# Substitutions at the interface of an antibody Fv and a DUF4296 protein

The starting design was an antibody Fv that sat against a largely helical surface of the DUF4296 domain-containing protein from Flavobacterium, mainly through its heavy chain. All structures and changes in binding described here were computed, and none was measured.

Target: MKKIFAFVVLFFAFTMNSFAQQEEVREEIALLAKSDAKEITEYLELGDTELSDFYRLFYYKHDELSKSTNEERKAVISKSVKASIEASITPDKLKKLNTNPKLFKKLTH

Starting design: VH: QVQLLQSGAELVRPGASVTLSCKASGYNFEFYTIHWVKQTPVRGLDWIGAFFPLFDVTASNQKVKGRAILTADKSSSTAYMELRSLTSEDSAVYYCTRETEPRQLTVWGTGTTVTVSS VL: DVLMTQTPLSLPVSLGGQASISCRSSQSVYHKYKGNQLEWYLQKPGQSPKLLIYKASNRYSGVPDRFSGSGSGTDFTLKISRVETEDLGVYYCFQNLHKPLTFGGGTKLEIK

Modelled complex:
Amino acid sequence: MKKIFAFVVLFFAFTMNSFAQQEEVREEIALLAKSDAKEITEYLELGDTELSDFYRLFYYKHDELSKSTNEERKAVISKSVKASIEASITPDKLKKLNTNPKLFKKLTH
Amino acid sequence: QVQLLQSGAELVRPGASVTLSCKASGYNFEFYTIHWVKQTPVRGLDWIGAFFPLFDVTASNQKVKGRAILTADKSSSTAYMELRSLTSEDSAVYYCTRETEPRQLTVWGTGTTVTVSS
Amino acid sequence: DVLMTQTPLSLPVSLGGQASISCRSSQSVYHKYKGNQLEWYLQKPGQSPKLLIYKASNRYSGVPDRFSGSGSGTDFTLKISRVETEDLGVYYCFQNLHKPLTFGGGTKLEIK
Repeated sequence: MKKIFAFVVLFFAFTMNSFAQQEEVREEIALLAKSDAKEITEYLELGDTELSDFYRLFYYKHDELSKSTNEERKAVISKSVKASIEASITPDKLKKLNTNPKLFKKLTH
Repeated sequence: QVQLLQSGAELVRPGASVTLSCKASGYNFEFYTIHWVKQTPVRGLDWIGAFFPLFDVTASNQKVKGRAILTADKSSSTAYMELRSLTSEDSAVYYCTRETEPRQLTVWGTGTTVTVSS
Repeated sequence: DVLMTQTPLSLPVSLGGQASISCRSSQSVYHKYKGNQLEWYLQKPGQSPKLLIYKASNRYSGVPDRFSGSGSGTDFTLKISRVETEDLGVYYCFQNLHKPLTFGGGTKLEIK
């Protein structure tokens, strides 16, 4: 009885630790996405609507990259993010972003 | 366990304002967007807007622009919606709901009934 | 605003029968990379809404497989096989691609 009860307690403690690790990973992804979204919106002088939309795009980027196991998948993700950025801003903002290829590469990778 | 506890029923007069509260527990409030949704028998569910604590930004339905003010107090993990210039059209149940990434409304409060009566 | 039109408004069904609810949007809710940004919610009597289906066809955790979603772009369907008393309530479709976010008008599922 005491040994079985102790085993059950250890099993639940293990599963609770796994849930804590998953939440920690989600929060890390959110902070990375926040950083990217703030960078592009501040650089391009965009508003709160764009900030929120770009956060969702960069959350998708970092989440998918964290789950990707090969470089071909990562390249597909980067191309899709780049296409989404280009479709989300005006031509003059895109021209400005292209003058900073280091930032543009950082945002897409 | 994730919970959203909403404030109690409100009876208010036309032209007045009301502030509804939504206290979150069981998660890190800063990382999740809170949405507000209105419900009436005639129109069903109507999205009012959202507040994202991570950026302190809001988005609102244009239909309530300037009348619905969405805020939060991070130290108490509480979201607020102030509705101004109330009319009988504002009589409804108001829900707060937490989004999970991607945008899925997975946690809902119990709702606050607002009755606007002359 | 994207108008979400649900039919029927009221759906009486026999226990163990099948229900089918249509949702049509005035604009496409399909995103090239995110897929169909359409969800289904159930509000049981006296309860808050609960998520059933996301991305048009994916069941949320804990949702029985007798619930299935289908469709793309502007035309979507929720099907419920072997309807049980626990399925009673109002079903709402919801689009989360275009601002403002919009719900359908609801479909009340009732037992005959």

Binder residues are labelled heavy or light and numbered sequentially along each chain; unlabelled residues belong to the target. In CDR-H1, heavy F31 rested on E27, A30 and L31. In CDR-H2, heavy F52, heavy L54 and heavy F55 gathered around target Y55. CDR-H3 brought both heavy E99 and heavy R103 to target R56, the former in a salt bridge. Light Y33 touched S80 and A83, and light K99 paired with D53.

## The heavy-chain loops around E27, Y55 and R56

Heavy N28L, in CDR-H1, lowered predicted affinity. The asparagine had only grazed E27, and the variant could not be placed reliably. Leucine may suit an acidic neighbour poorly, but so faint a contact explains little.

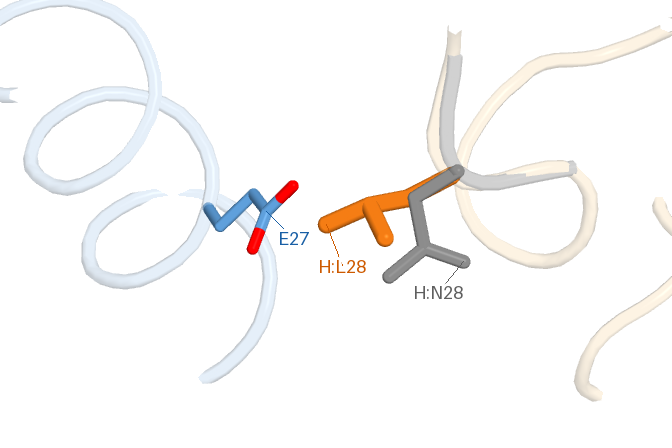
Heavy N28L near E27, overlaid on the baseline pose, with the old side chain gray, the new one orange and target residues blue. These views use one predicted model apiece and draw its polar contacts as dashes; only those that persist from model to model count as bonds in the text.

With heavy P102S, in CDR-H3, predicted affinity was essentially unchanged. Neither residue held a steady target contact. Elsewhere, heavy N28 gained a hydrogen bond to E27 and heavy E101 a salt bridge to R26, while heavy Y32 lost its hydrogen bond to E23. The substitution was not kept.

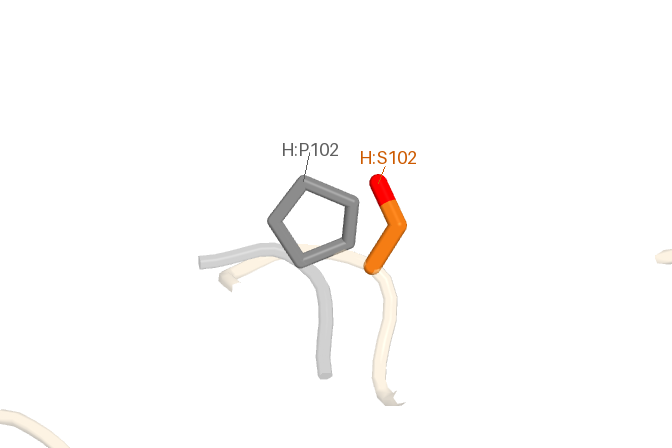
Heavy P102S, with no target residue near enough to draw.

Heavy L54Y + heavy E101L gave lower predicted affinity. Heavy L54 had lain against K34 and Y55, and heavy E101, in CDR-H3, against Y59. A bulkier tyrosine might have crowded CDR-H2, but no dependable pose emerged and the two effects could not be separated.

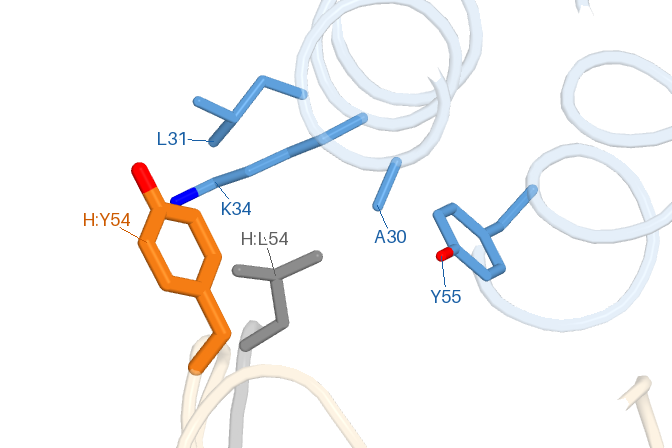
Heavy L54Y on the baseline pose, with A30, L31, K34 and Y55.

Predicted affinity fell with heavy R103K. The arginine had leaned on R56 despite their shared positive charge. Lysine keeps that charge without the flat guanidinium group that lets arginines stack, though the variant's placement was too uncertain to establish a cause.

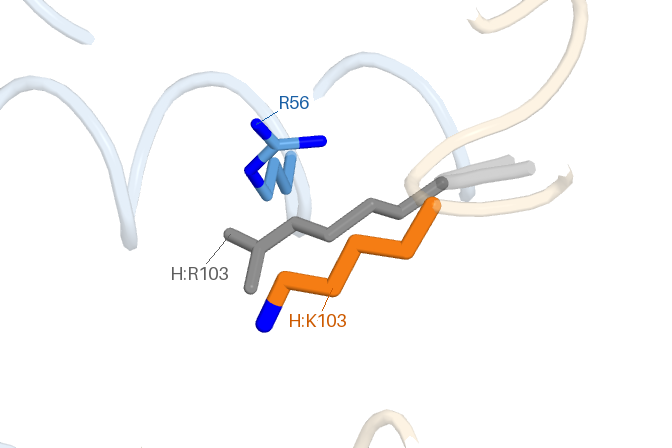
Heavy R103K beside R56.

Heavy L54D + heavy F55Y reduced predicted affinity. Both original residues had touched K34 and Y55, with heavy F55 also reaching K38 and L51. No trustworthy pose was obtained. Although lysines might seem to invite an aspartate, their long hydrocarbon stems may favor nonpolar partners here.

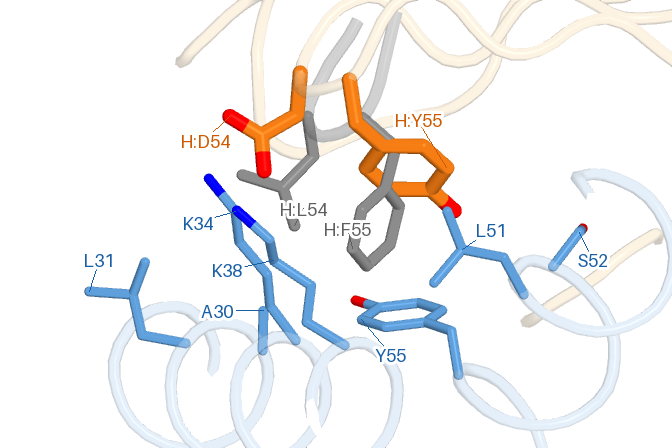
Heavy L54D + heavy F55Y on the baseline pose, near K34, K38, L51 and Y55.

Heavy N28E left predicted affinity about level and was not retained. The glutamate found no steady partner in place of the faint E27 contact. In a shifted pose, heavy F31 and heavy Y32 reached V25, and heavy R103 traded its packing against R56 for a salt bridge with D53. Lost contacts with E23 and Y59 may have offset these gains.

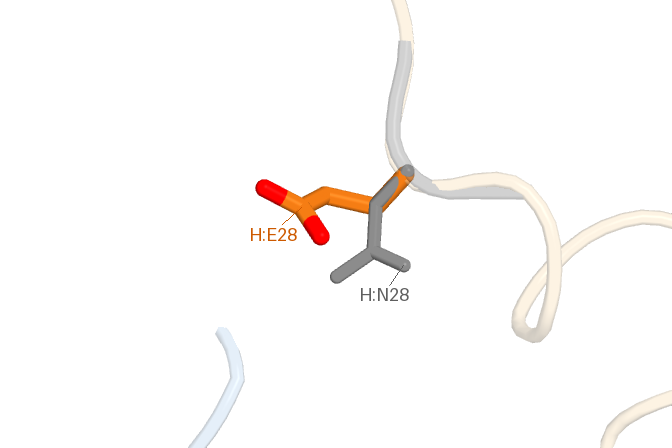
Heavy N28E, with the old binder overlaid on the new pose and no target residue in range.

## The aromatic contacts and their neighbours

For heavy F55N, predicted affinity was lower than the baseline's. The variant had no well-defined pose, but a small polar amide presumably could not replace a ring spanning K34, K38, L51 and Y55.

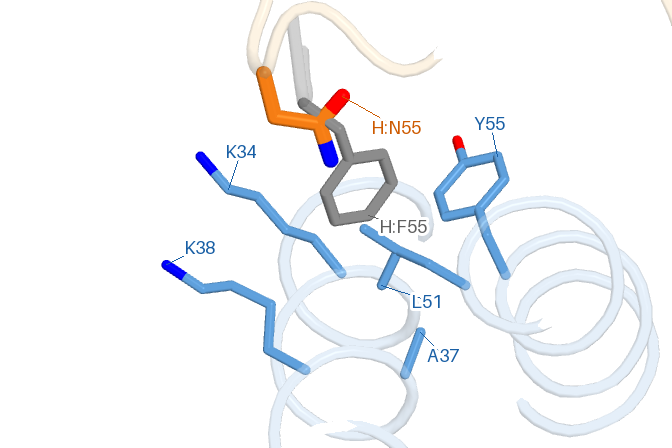
Heavy F55N on the baseline pose, with K34, K38, L51 and Y55.

Heavy F31L lowered predicted affinity. The phenylalanine had covered E27, A30 and L31, whereas the leucine variant could not be positioned with confidence. Hydrophobicity alone therefore seemed insufficient at this site.

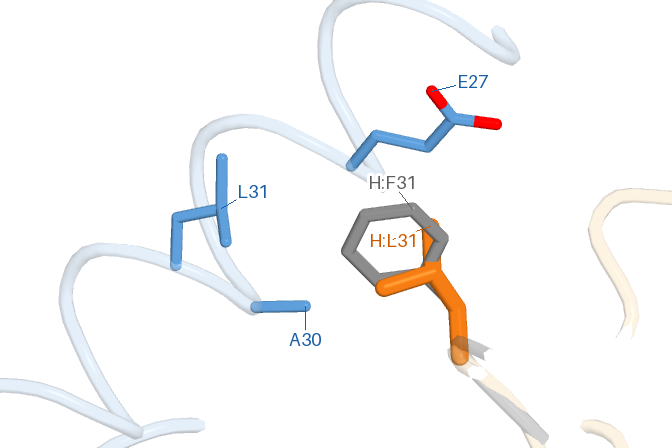
Heavy F31L on the baseline pose, with E27, A30 and L31.

The pair heavy F55Y + light Y33W came out lower in predicted affinity. It added a hydroxyl to the ring beside L51 and enlarged the CDR-L1 ring that had met S80 and A83. The new contacts remained uncertain, and neither substitution could be blamed alone.

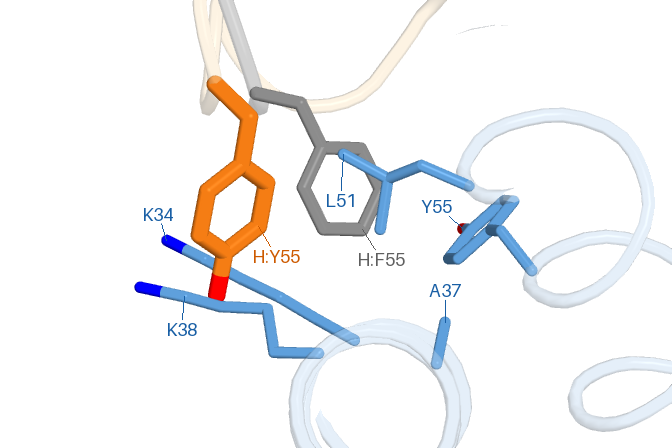
Heavy F55Y on the baseline pose, with K34, K38, L51 and Y55.

Predicted affinity dropped with heavy N28L + heavy T33Q + light Y60F. Heavy N28 and heavy T33 had merely brushed E27 and R56, respectively, and light Y60, in CDR-L2, had no steady partner. The variant's pose was unresolved. Heavy N28L had been unfavorable alone and may have been enough to cause the loss.

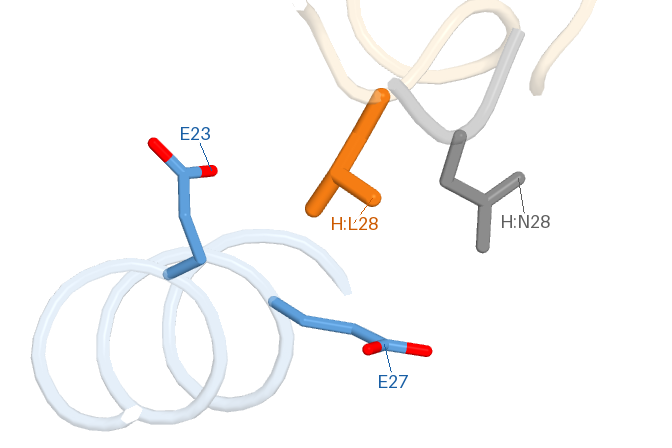
Heavy N28L with E23 and E27.

Heavy F31I yielded lower predicted affinity, leaving the starting design as the baseline. No reliable arrangement replaced the ring's contacts with E27, A30 and L31. Together with the leucine result, this suggested a need for a broad, flat side chain.

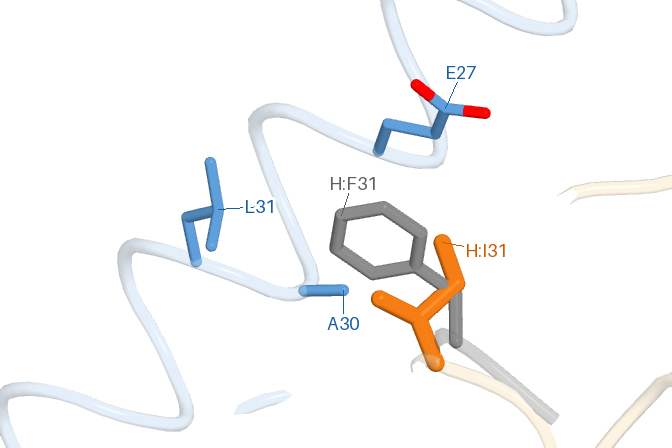
Heavy F31I on the baseline pose, with E27, A30 and L31.

## The target helix from D48 to Y59

Heavy V57I + heavy E101M + heavy R103K gave much higher predicted affinity and became the baseline. In CDR-H2, heavy I57 kept the valine's contact with D48. Heavy M101 touched Y55 as well as Y59, while heavy K103 stayed against the like-charged R56. The pose moved: heavy N28 hydrogen-bonded to E27 and heavy F31 reached V25, but the links from heavy Y32 to E23, light Y33 to S80 and light K99 to D53 were lost.

Flexible, nonpolar methionine plausibly suited two tyrosine rings better than glutamate did. Its contribution was not isolated, however, and leucine there had been part of an unfavorable pair. Heavy R103K had been detrimental alone, so its effect was either outweighed or altered by its companions.

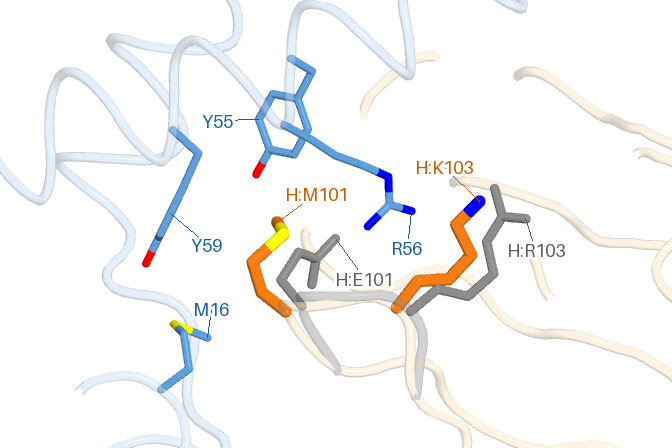
Heavy E101M + heavy R103K near Y55, R56 and Y59, with the old binder overlaid on the new pose.

Adding heavy T33Q raised predicted affinity, and the substitution was carried forward. Threonine had skimmed R56; the longer glutamine skimmed both S52 and R56 as the pose shifted. An amide may suit these polar neighbours, although such marginal contacts hardly explain the gain. The same substitution had earlier belonged to a losing combination, which had thus been a poor guide to its value here.

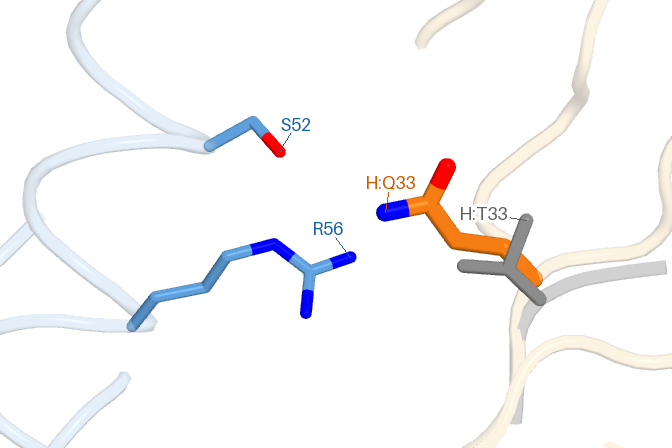
Heavy T33Q with S52 and R56.

## The Q21 to V25 segment and the surrounding rings

Predicted affinity was higher with heavy P102S + light Y60F, and both joined the baseline. By this stage heavy P102 and light Y60 lay against E23, the tyrosine also forming a hydrogen bond. Afterwards the serine had no steady contact and the phenylalanine rested on Q21.

In the altered pose, heavy F31 gained a backbone hydrogen bond to Y55, heavy M101 reached V25 and light Y33 met A83, while heavy N28 left E27 and heavy T100 left E23. Releasing E23 may have allowed a better overall fit. Heavy P102S had been neutral in the starting design, but that different setting could not assign the credit here.

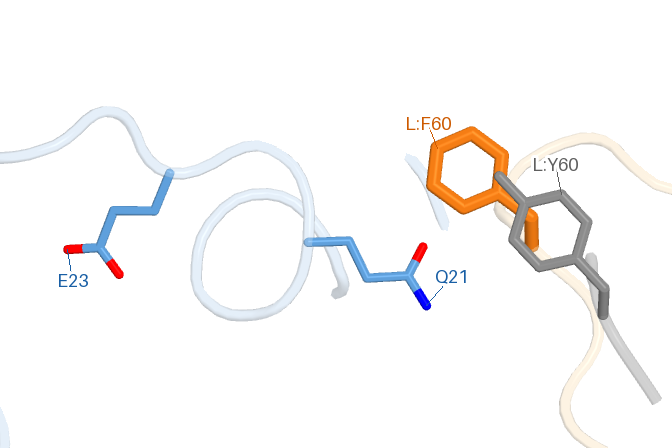
Light Y60F with Q21 and E23.

Light Y54F + light S61N made no appreciable difference to predicted affinity and was not adopted. The framework residue light Y54 had hydrogen-bonded to Q21; phenylalanine lost that bond but kept the packing and added N17. In CDR-L2, light S61 had grazed Q21 and Q22, and asparagine grazed only Q21. The hydrogen bond appeared dispensable or compensated.

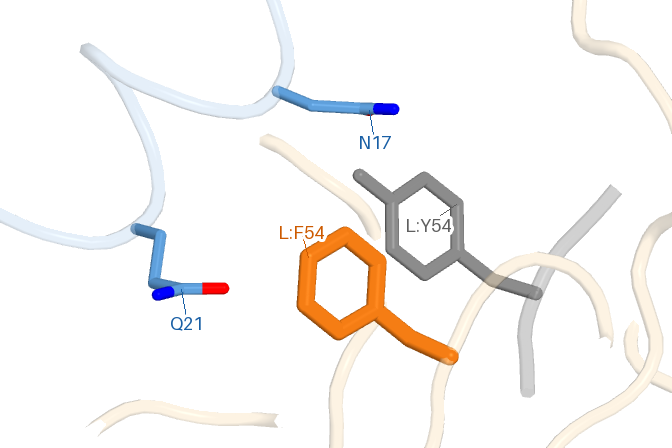
Light Y54F with N17 and Q21.

With heavy F31H, predicted affinity was lower. Histidine retained V25 and A30 but lost E27, L31 and the backbone hydrogen bond to Y55, while the shifted pose brought heavy Y32 against E24. A smaller, more polar ring apparently could not cover the same surface.

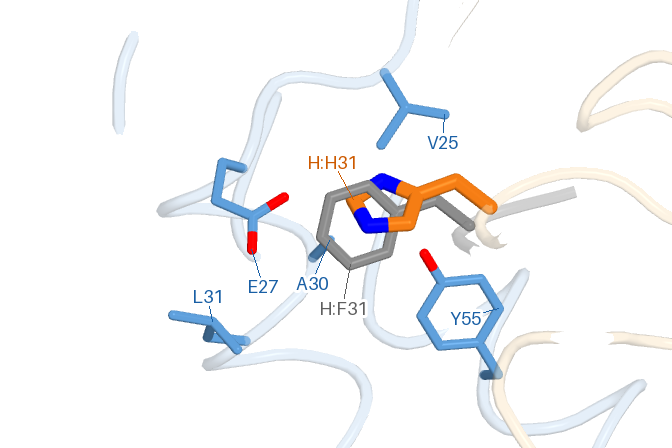
Heavy F31H with V25, E27, A30, L31 and Y55.

Heavy F55Y + light Y54S resulted in far lower predicted affinity. The new tyrosine kept only target Y55, losing K34, K38 and L51, and the serine no longer held Q21. As the pose changed, heavy F52 gained S52, but heavy F31 lost its backbone hydrogen bond, and heavy Y32 and heavy R98 lost their polar links to E24. Either a poorly accommodated hydroxyl or the missing light-chain ring could have been responsible.

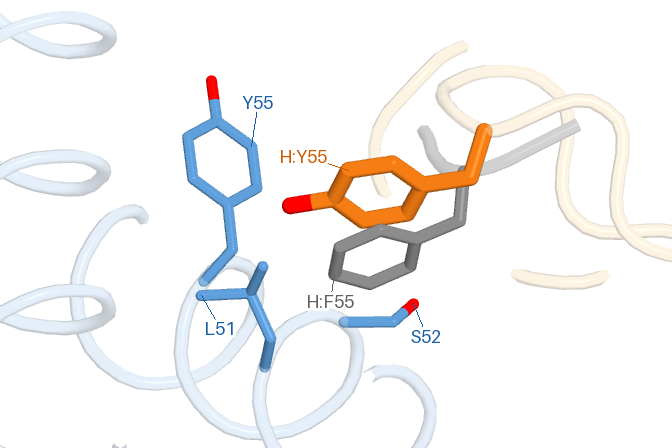
Heavy F55Y near L51, S52 and Y55, with the old binder overlaid on the new pose.

## The interface as a whole

The best design carried heavy T33Q + heavy V57I + heavy E101M + heavy P102S + heavy R103K + light Y60F. Its predicted affinity was far higher than the starting design's, and its interface was modelled with confidence.

Final design: VH: QVQLLQSGAELVRPGASVTLSCKASGYNFEFYQIHWVKQTPVRGLDWIGAFFPLFDITASNQKVKGRAILTADKSSSTAYMELRSLTSEDSAVYYCTRETMSKQLTVWGTGTTVTVSS VL: DVLMTQTPLSLPVSLGGQASISCRSSQSVYHKYKGNQLEWYLQKPGQSPKLLIYKASNRFSGVPDRFSGSGSGTDFTLKISRVETEDLGVYYCFQNLHKPLTFGGGTKLEIK

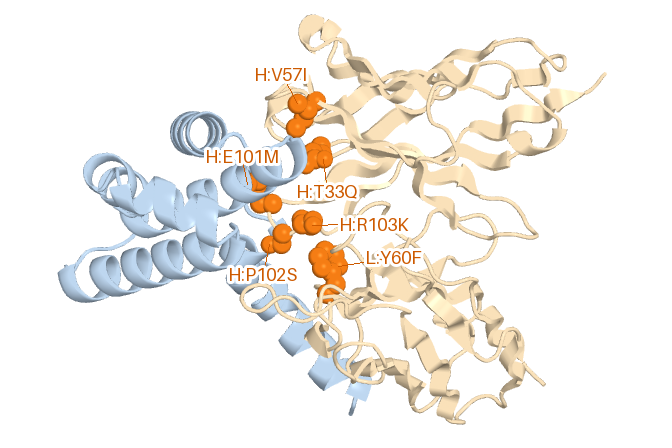
The final complex, with the target pale blue, the binder pale orange and substituted side chains as orange spheres.

The predictions favored a hydrophobic centre around target Y55, formed by heavy F52, heavy L54, heavy F55 and heavy M101, with heavy F31 covering V25, E27, A30 and L31. Polar contacts bordered it: heavy E99 paired with R56, heavy R98 and heavy Y32 held E24, and light K34 paired with D53, although none of these was tested by substitution. Glutamine was preferred to threonine at heavy 33. Heavy I57 rested on D48, rings at light 54 and light 60 met Q21, and light Y33 lay along A83, S84 and A87.

The clearest changes to avoid were aliphatic residues or histidine at heavy 31 and a small polar residue at heavy 55; phenylalanine was favored at both. Leucine at heavy 28 was also disfavored. Tyrosine at heavy 55 and tyrosine or aspartate at heavy 54 always accompanied lower predicted affinity, but appeared only in combinations. Heavy K103 was favorable only alongside heavy I57 and heavy M101, so the predictions supported keeping those substitutions together.